Client: The target is a bacterial DUF503 domain-containing protein: MIIGVLTLDFFLAYSHSLKEKRRFINSFIGRIQHRFNVSVSEVDFQDSWQRARIAVALVNSEGSMVRQVMDKILAEANDYPEAVLSGHKLDLY
The starting antibody Fv is: VH: QVQLQESGPGLVKPSETLSLTCTVSGGSISSGFRTWIRQPPGKGLEWIGYINPKGFTIYNPSLKSRVTISVDTSKSQFSLKLSSVTAADTAVYYCATLSNRGVKYGLTMDVWGHGTTVTVSS VL: DIQMTQSPSSVSASVGDRVTITCRASQGIESYLAWYQQKPGKAPKLLIYAYDKLDSGVPSRFSGSGSGTDFTLTISSLQPEDFATYYCQQFFGPPITFGQGTKVEIK

The two are predicted to dock like this:
């Protein structure tokens, strides 16, 4: 059993309220959940207008499958408009 | 090996627009982020802003009303325009690449141009 | 804005000395810190990214450490080519900000 956790840190340069941040969060999480069979949630910086930390979790019998899915999700995150992917980390358990 | 070279006028009159171009050569940039930094004589580094491959810009709030960064991918160039300059805008101007190096690395400026001196004087 | 404060402003040292430069962020920046070296008349050069990782080709006498708000650049045995000004930089949040610099001088 392999558990993958991808942590994504975003900076939202043009967010001026928690409402604008929630629009980004909902859009990103919804997009990922629609396209991939993963668990995804905001896990830190809930009180910041301009920062988000989002975690993505996936379980599979093969680590290569976990990496392939997470690489696709990372590519989505890196190309998302009006957000800067400032860091990421993939942990396997 | 990626190389960056700044070009543009070294002397600009007060109230005019400073305009610089950064030419990228020697291969691919490791990320799509392109940035400008300046350094006044004898002082530290000041970030001006950056532009990503999709044209999304972030500017230093202290300069935001006067700065425009743009990219011309057909010429492998990106540019800086800073309007309404004063003597305080005299500095060495650098272009640099920002790359995302993965896990908790943040964005770093790993390739720099040689710098070009811009003097604002009557 | 996240302010970065370096200390000392300058240090005089001899070849072979251990040199330590500190950088403090006005708020937690996790691992989003880089160190640059700048020699007179030259562009800055990246030394360390992600607070403790050496860029390719950087000698092992350079090291970074720290966490949260407090970070340190160490040169274990100063060499003649290490006399320069050193800057820390954060990208935890725009604007990108630099420390004011630390000049490492001979003597």
């Amino acid at each position: 059993m392999i558990i993958g956790v991808l942590t994504l840190d975003f900076f939202l340069a043009y967010s001026h309220s928690l409402k604008e941040k929630r629009r980004f969060i909902n859009s990103f999480i919804g997009r990922i959940q629609h396209r991939f069979n993963v668990s995804v949630s905001e896990v830190d910086f809930q009180d910041s207008w301009q920062r988000a930390r989002i975690a993505v979790a996936l379980v599979n019998s093969e680590g290569s499958m976990v990496r392939q899915v997470m690489d696709k999700i990372l590519a989505e995150a890196n190309d998302y408009p009006e957000a800067v992917l400032s860091g990421h980390k993939l942990d396997l358990y | 090996q990626v190389q960056l070279q700044e070009s543009g006028p070294g002397l600009v009159k007060p109230s005019e627009t400073l305009s610089l171009t950064c030419t990228v050569s020697g291969g691919s940039i490791s990320s799509g982020f392109r940035t400008w930094i300046r350094q006044p004589p004898g002082k530290g580094l000041e970030w001006i802003g950056y532009i990503n491959p999709k044209g999304f810009t972030i500017y230093n709030p202290s300069l935001k009303s006067r700065v425009t960064i743009s990219v011309d991918t057909s010429k492998s160039q990106f540019s800086l325009k800073l309007s309404s300059v004063t003597a305080a805008d005299t500095a060495v101007y650098y272009c640099a690449t920002l790359s995302n190096r993965g896990v908790k690395y943040g964005l770093t400026m790993d390739v720099w141009g040689h710098g070009t001196t811009v003097t604002v004087s009557s | 804005d996240i302010q970065m404060t370096q200390s000392p402003s300058s240090v005089s040292a001899s070849v072979g000395d251990r040199v330590t430069i500190t950088c403090r962020a006005s708020q937690g920046i996790e691992s989003y810190l880089a160190w640059y070296q700048q020699k007179p008349g030259k562009a800055p050069k990246l030394l360390i990214y992600a607070y403790d990782k050496l860029d390719s080709g950087v000698p092992s006498r350079f090291s970074g450490s720290g966490s949260g708000t407090d970070f340190t650049l160490t040169i274990s045995s100063l060499q003649p080519e290490d006399f320069a000004t050193y800057y820390c930089q954060q990208f935890f949040g725009p604007p990108i900000t630099f420390g004011q610099g630390t000049k490492v001088e001979i003597k």

Consultant: Every structure and binding outcome here comes from computation rather than measurement.

Client: Numbering sequentially along each chain, with H: for heavy, L: for light and no prefix for the target, does H:asparagine 52 to threonine make a better binder?

Consultant: No, a worse one is predicted. H:Asn52 has no steady target contact and the candidate cannot be placed reliably, so contacts don't explain it. The start remains the reference, our best so far.

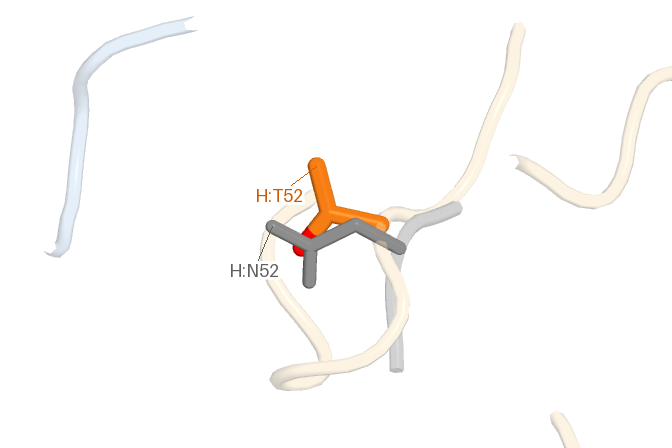
H:asparagine 52 to threonine is overlaid on the earlier pose, old side chain gray and new orange, with no target residue (otherwise blue) in range. Only one of the repeated predictions is pictured each time, with dashes for its possible hydrogen bonds; a bond that most other predictions lack is treated as absent in the text.

Client: Do H:phenylalanine 56 to isoleucine and L:glycine 93 to lysine reduce affinity?

Consultant: Yes, predicted affinity falls. In the reference, H:Phe56 rests against Tyr14, and L:Gly93 grazes Phe11 and Arg51. The candidate's pose is uncertain, and neither edit can be blamed alone.

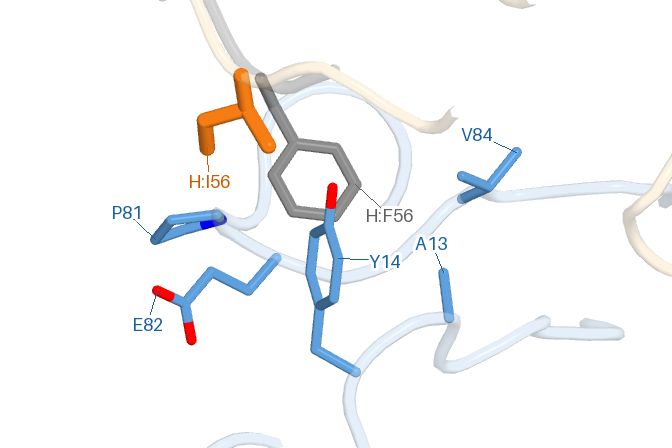
H:phenylalanine 56 to isoleucine is overlaid on the earlier pose near Tyr14 and Glu82.

Client: How does L:phenylalanine 91 to leucine alter the interaction?

Consultant: The modelled interaction is diminished. The ring lies against Val84 and Ser86 on a target strand; with leucine, no dependable pose emerges to show why.

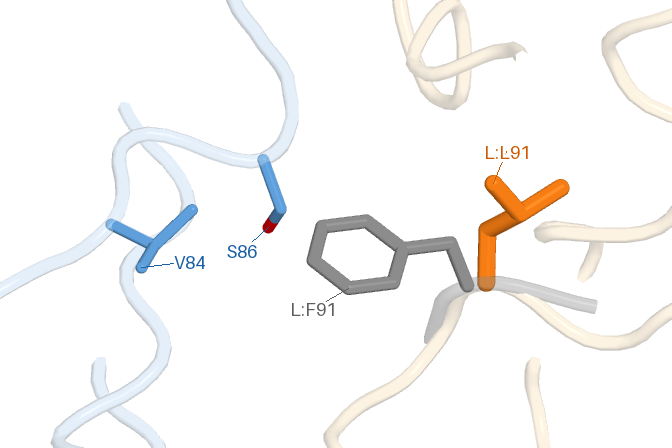
L:phenylalanine 91 to leucine appears beside Val84 and Ser86.

Client: Does H:phenylalanine 56 to serine weaken or strengthen the grip?

Consultant: It is predicted to weaken it, leaving the placement unclear. A small polar side chain probably cannot replace this CDR-H2 ring against Tyr14.

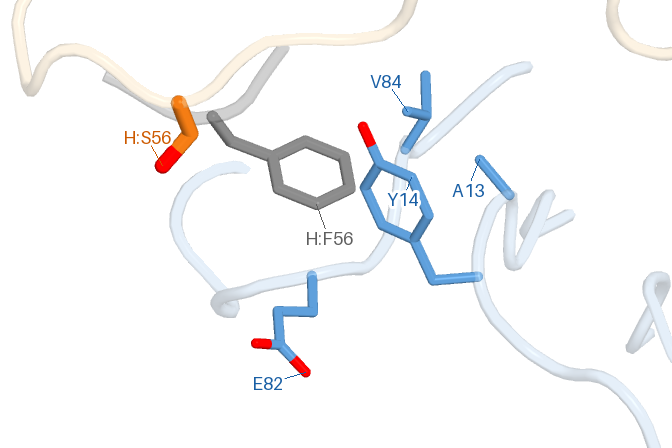
H:phenylalanine 56 to serine is overlaid on the earlier pose near Ala13 and Tyr14.

Client: Do H:lysine 54 to arginine, H:valine 103 to asparagine, H:tyrosine 105 to phenylalanine and L:proline 94 to methionine make a better binder?

Consultant: Yes, by prediction, and this becomes the reference. Where lysine only brushed Pro81, H:Arg54 packs against it and forms a salt bridge with Asp79. In CDR-H3, H:Asn103 trades valine's His88 contacts for packing on Lys89 and a hydrogen bond to the Leu90 backbone. H:Phe105 covers Gly87, His88 and Lys89, where tyrosine had no lasting contact, and L:Met94 keeps proline's partner, Phe11. The pose also shifts, so no single edit earns the credit.

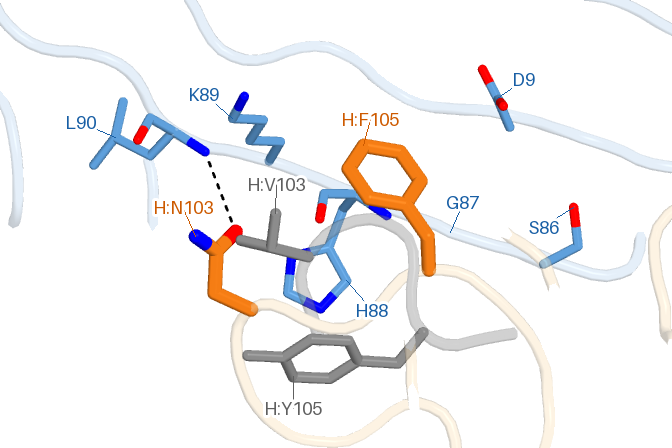
H:valine 103 to asparagine and H:tyrosine 105 to phenylalanine appear along Ser86 to Leu90.

Client: Does L:phenylalanine 91 to serine reduce affinity?

Consultant: No, it raises predicted affinity and is kept. Packing on Val84 gives way to a faint touch on Ser86, and H:Asn52 loses a hydrogen bond to the Pro81 backbone. These losses don't explain the gain. Leucine was judged in an earlier reference, so context may matter.

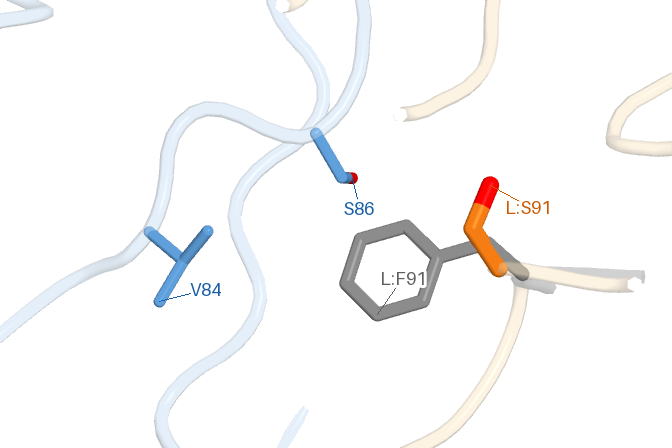
L:phenylalanine 91 to serine appears beside Val84 and Ser86.

Client: How does H:asparagine 103 to isoleucine alter the interaction?

Consultant: It is greatly diminished in the prediction, with no trustworthy pose. H:Asn103 hydrogen-bonds to the backbones of His88 and Leu90. The Leu90 bond uses its side-chain amide, which isoleucine lacks, and that probably matters.

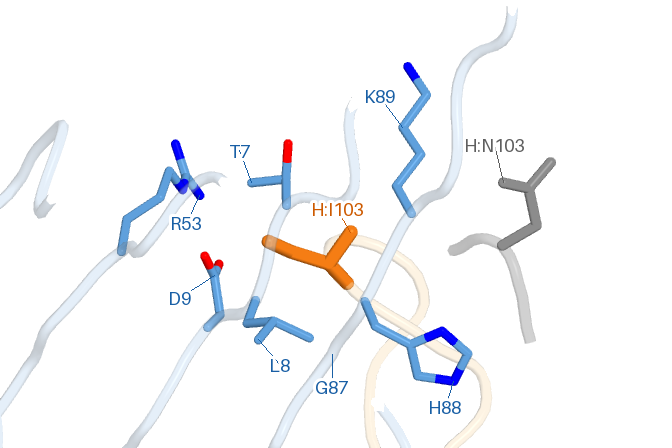
H:asparagine 103 to isoleucine is overlaid on the earlier pose near Asp9, His88 and Lys89.

Client: Does H:lysine 104 to tyrosine weaken or strengthen the grip?

Consultant: It strengthens the computed grip, giving a new reference. Both residues make the same backbone-to-backbone hydrogen bond with His88, so the contacts leave the reason open.

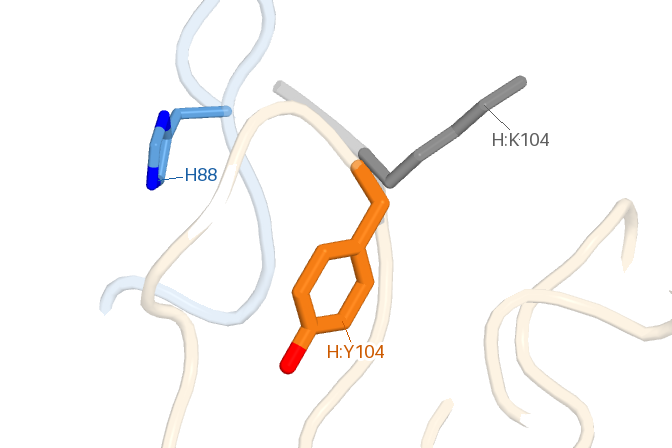
H:lysine 104 to tyrosine is shown with His88.

Client: Does H:phenylalanine 56 to isoleucine alone make a better binder?

Consultant: No, a worse one is expected. Isoleucine still meets Tyr14 but exchanges Glu82 for Pro81, while H:Asn100 loses its hydrogen bond to Asn78. A flat ring seems to fit between these target loops better than a branched chain.

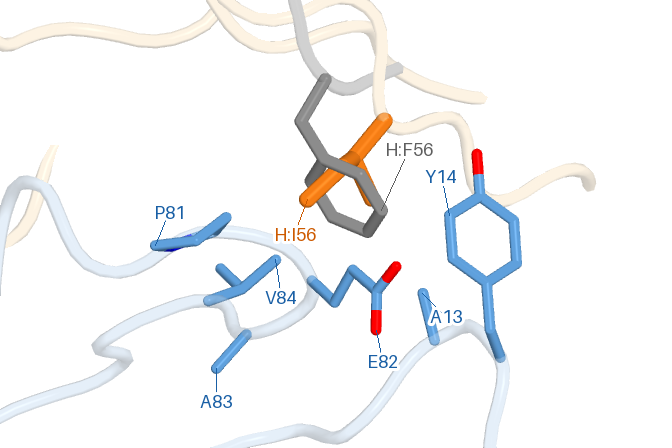
H:phenylalanine 56 to isoleucine appears among Tyr14, Pro81 and Glu82.

Client: Do H:tyrosine 50 to aspartate, H:asparagine 100 to isoleucine and L:glycine 93 to aspartate reduce affinity?

Consultant: No, predicted affinity rises, and all three carry forward. H:Ile100 gives up hydrogen bonds to Asn78, Leu85 and His88 to lie along the strand from Leu85 to His88. H:Asp50 loses tyrosine's contact with Val84, and L:Asp93, like glycine, only skims Phe11 and Arg51. Nonpolar packing may suit that strand, but its effect isn't isolated.

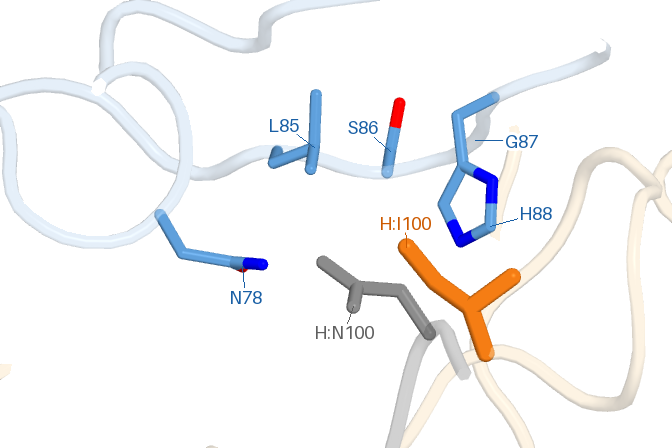
H:asparagine 100 to isoleucine is shown with Asn78 and Leu85 to His88.

Client: How do H:proline 53 to arginine, H:phenylalanine 56 to isoleucine, H:tyrosine 104 to glutamine and L:lysine 53 to glutamate alter the interaction?

Consultant: The computed interaction is diminished. H:Arg53 gains a salt bridge with Asp79 and H:Ile58 reaches Phe11, but H:Ile56 loses Glu82 and L:Tyr32 stops packing against Asp9. H:Gln104 keeps the His88 backbone bond, and L:53 has no stable contact either way. Losing H:Phe56 plausibly contributes, since that edit hurts alone.

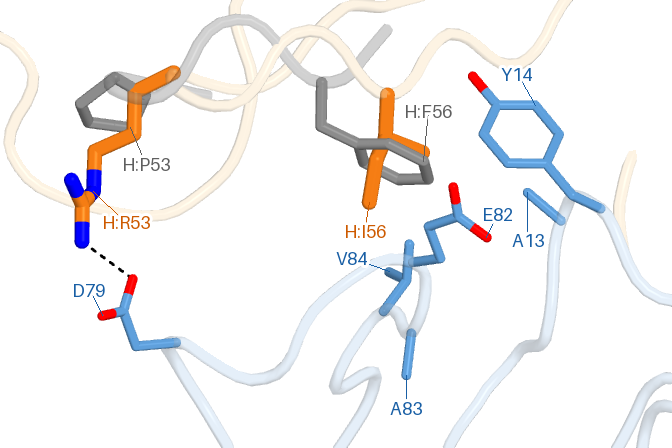
H:phenylalanine 56 to isoleucine and H:proline 53 to arginine appear with Tyr14, Asp79 and Glu82.

Client: Do H:proline 53 to lysine and H:glycine 102 to tyrosine weaken or strengthen the grip?

Consultant: They strengthen the predicted grip, and this candidate becomes the reference. H:Lys53 pairs with the negative Asp79, where proline had no steady partner. Glycine hardly reached His88; H:Tyr102 sits against it and Leu74, and hydrogen-bonds to Asp71. H:Asn103 gains a backbone bond to His88, while H:Ile100 lets go of Gly87 and His88, and L:Glu30 is no longer near the like-charged Asp44. Both edits reach the target's helix, and either could be responsible.

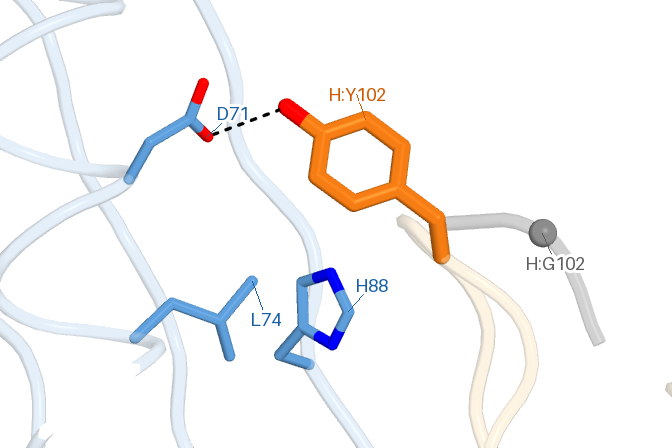
H:glycine 102 to tyrosine is shown with Asp71, Leu74 and His88.

Client: Do H:phenylalanine 56 to isoleucine, H:isoleucine 58 to valine and H:isoleucine 100 to phenylalanine make a better binder?

Consultant: No, a worse one is predicted. H:Phe100 adds Asn78, Gly87 and His88 to its contacts, but H:Ile56 loses Glu82, H:Val58 moves from Ala13 to Phe11, and L:Tyr32 loses packing on Asp9 and Ser86. The larger ring apparently cannot offset those changes.

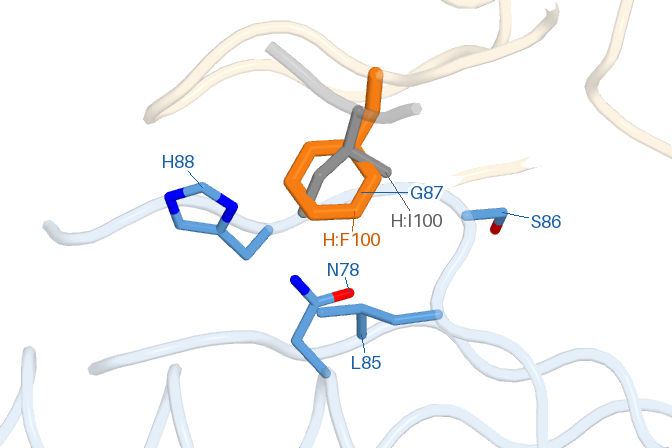
H:isoleucine 100 to phenylalanine appears with Asn78 and Leu85 to His88.

Client: Do H:phenylalanine 56 to lysine and L:tyrosine 32 to aspartate reduce affinity?

Consultant: Yes, predicted affinity drops sharply, and no convincing pose remains. Gone are the ring against Tyr14 and Glu82 and the tyrosine that hydrogen-bonds to Asp9 and leans on Ser86. Aspartate might also repel Asp9, though the edits can't be separated.

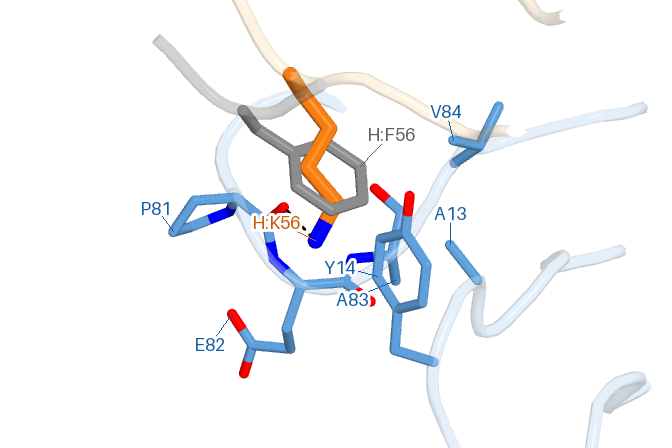
H:phenylalanine 56 to lysine is shown near Tyr14 and Glu82.

Client: How does H:asparagine 103 to lysine alter the interaction?

Consultant: The modelled interaction is greatly diminished. Lysine keeps the backbone bond to His88 but loses Lys89 and Leu90, and brings its positive charge near Arg67. Elsewhere, H:Phe56 loses Glu82 and H:Ile100 regains Gly87. The missing Leu90 bond is again a likely cause, perhaps compounded by repulsion.

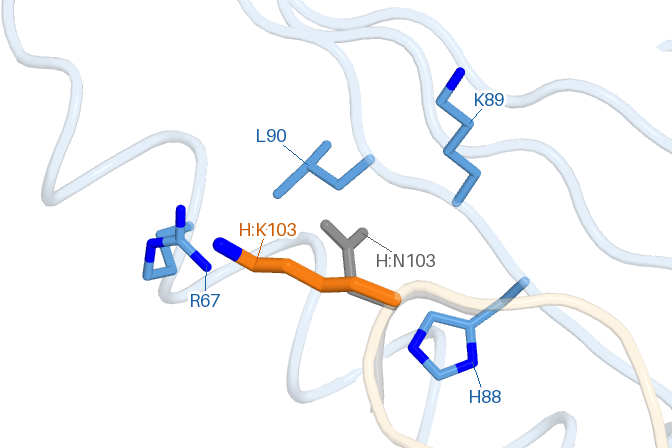
H:asparagine 103 to lysine appears with Arg67 and His88 to Leu90.

Client: Do H:asparagine 103 to arginine and L:phenylalanine 92 to asparagine weaken or strengthen the grip?

Consultant: They are predicted to weaken it severely, and the candidate has no reliable placement. The edits remove the amide that bonds to Leu90 and the ring lying against Phe45 and Arg51. Other edits at H:103 suggest the first loss could suffice; the cost of the second is unknown.

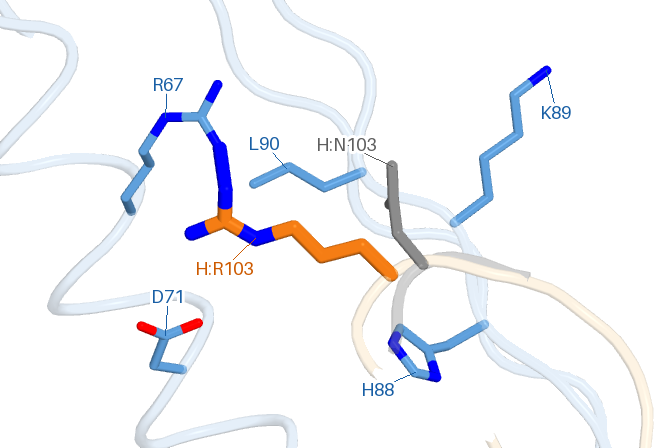
H:asparagine 103 to arginine is shown with Arg67, Asp71 and Leu90.

Client: Which design is best overall?

Consultant: The reference that introduces H:Lys53 and H:Tyr102. It is predicted to bind far better than the start, with a confidently modelled interface. It also carries H:Asp50, H:Arg54, H:Ile100, H:Asn103, H:Tyr104, H:Phe105, L:Ser91, L:Asp93 and L:Met94.

Its sequence is: VH: QVQLQESGPGLVKPSETLSLTCTVSGGSISSGFRTWIRQPPGKGLEWIGDINKRGFTIYNPSLKSRVTISVDTSKSQFSLKLSSVTAADTAVYYCATLSIRYNYFGLTMDVWGHGTTVTVSS VL: DIQMTQSPSSVSASVGDRVTITCRASQGIESYLAWYQQKPGKAPKLLIYAYDKLDSGVPSRFSGSGSGTDFTLTISSLQPEDFATYYCQQSFDMPITFGQGTKVEIK

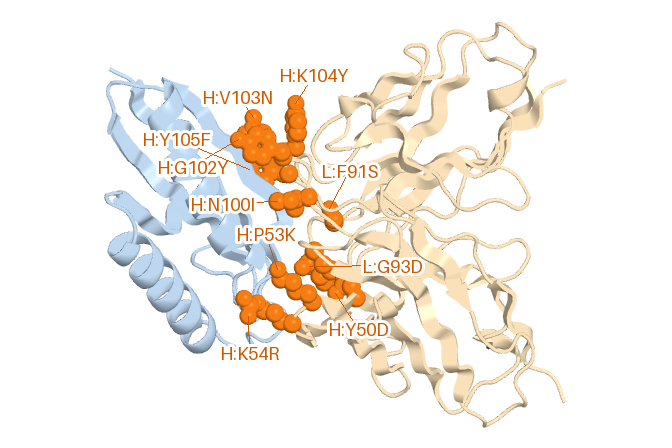
The whole final complex shows the target pale blue, the binder pale orange and side chains that differ from the start as orange spheres.

Client: What does this target want from a binder?

Consultant: The predictions favor a CDR-H3 running along the strand from Leu85 to Leu90, with backbone hydrogen bonds from H:Tyr104 and H:Gly106. Single edits most clearly support asparagine at H:103, reaching the Leu90 backbone, and phenylalanine at H:56, against Tyr14 and Glu82. They also favor H:Tyr104 and L:Ser91, for unclear reasons.

Grouped edits suggest nonpolar side chains at H:100 and H:105 on the strand, tyrosine at H:102 toward Asp71 and Leu74, and positive charges at H:53 and H:54 beside Asp79. The light chain completes the modelled interface, with L:Tyr32 on Asp9, L:Glu30 paired with Arg53, L:Phe92 on Phe45 and Arg51, and L:Met94 on Phe11.

The predictions argue against giving up the ring at H:56 and, most strongly, against a branched nonpolar or positively charged side chain in place of H:Asn103.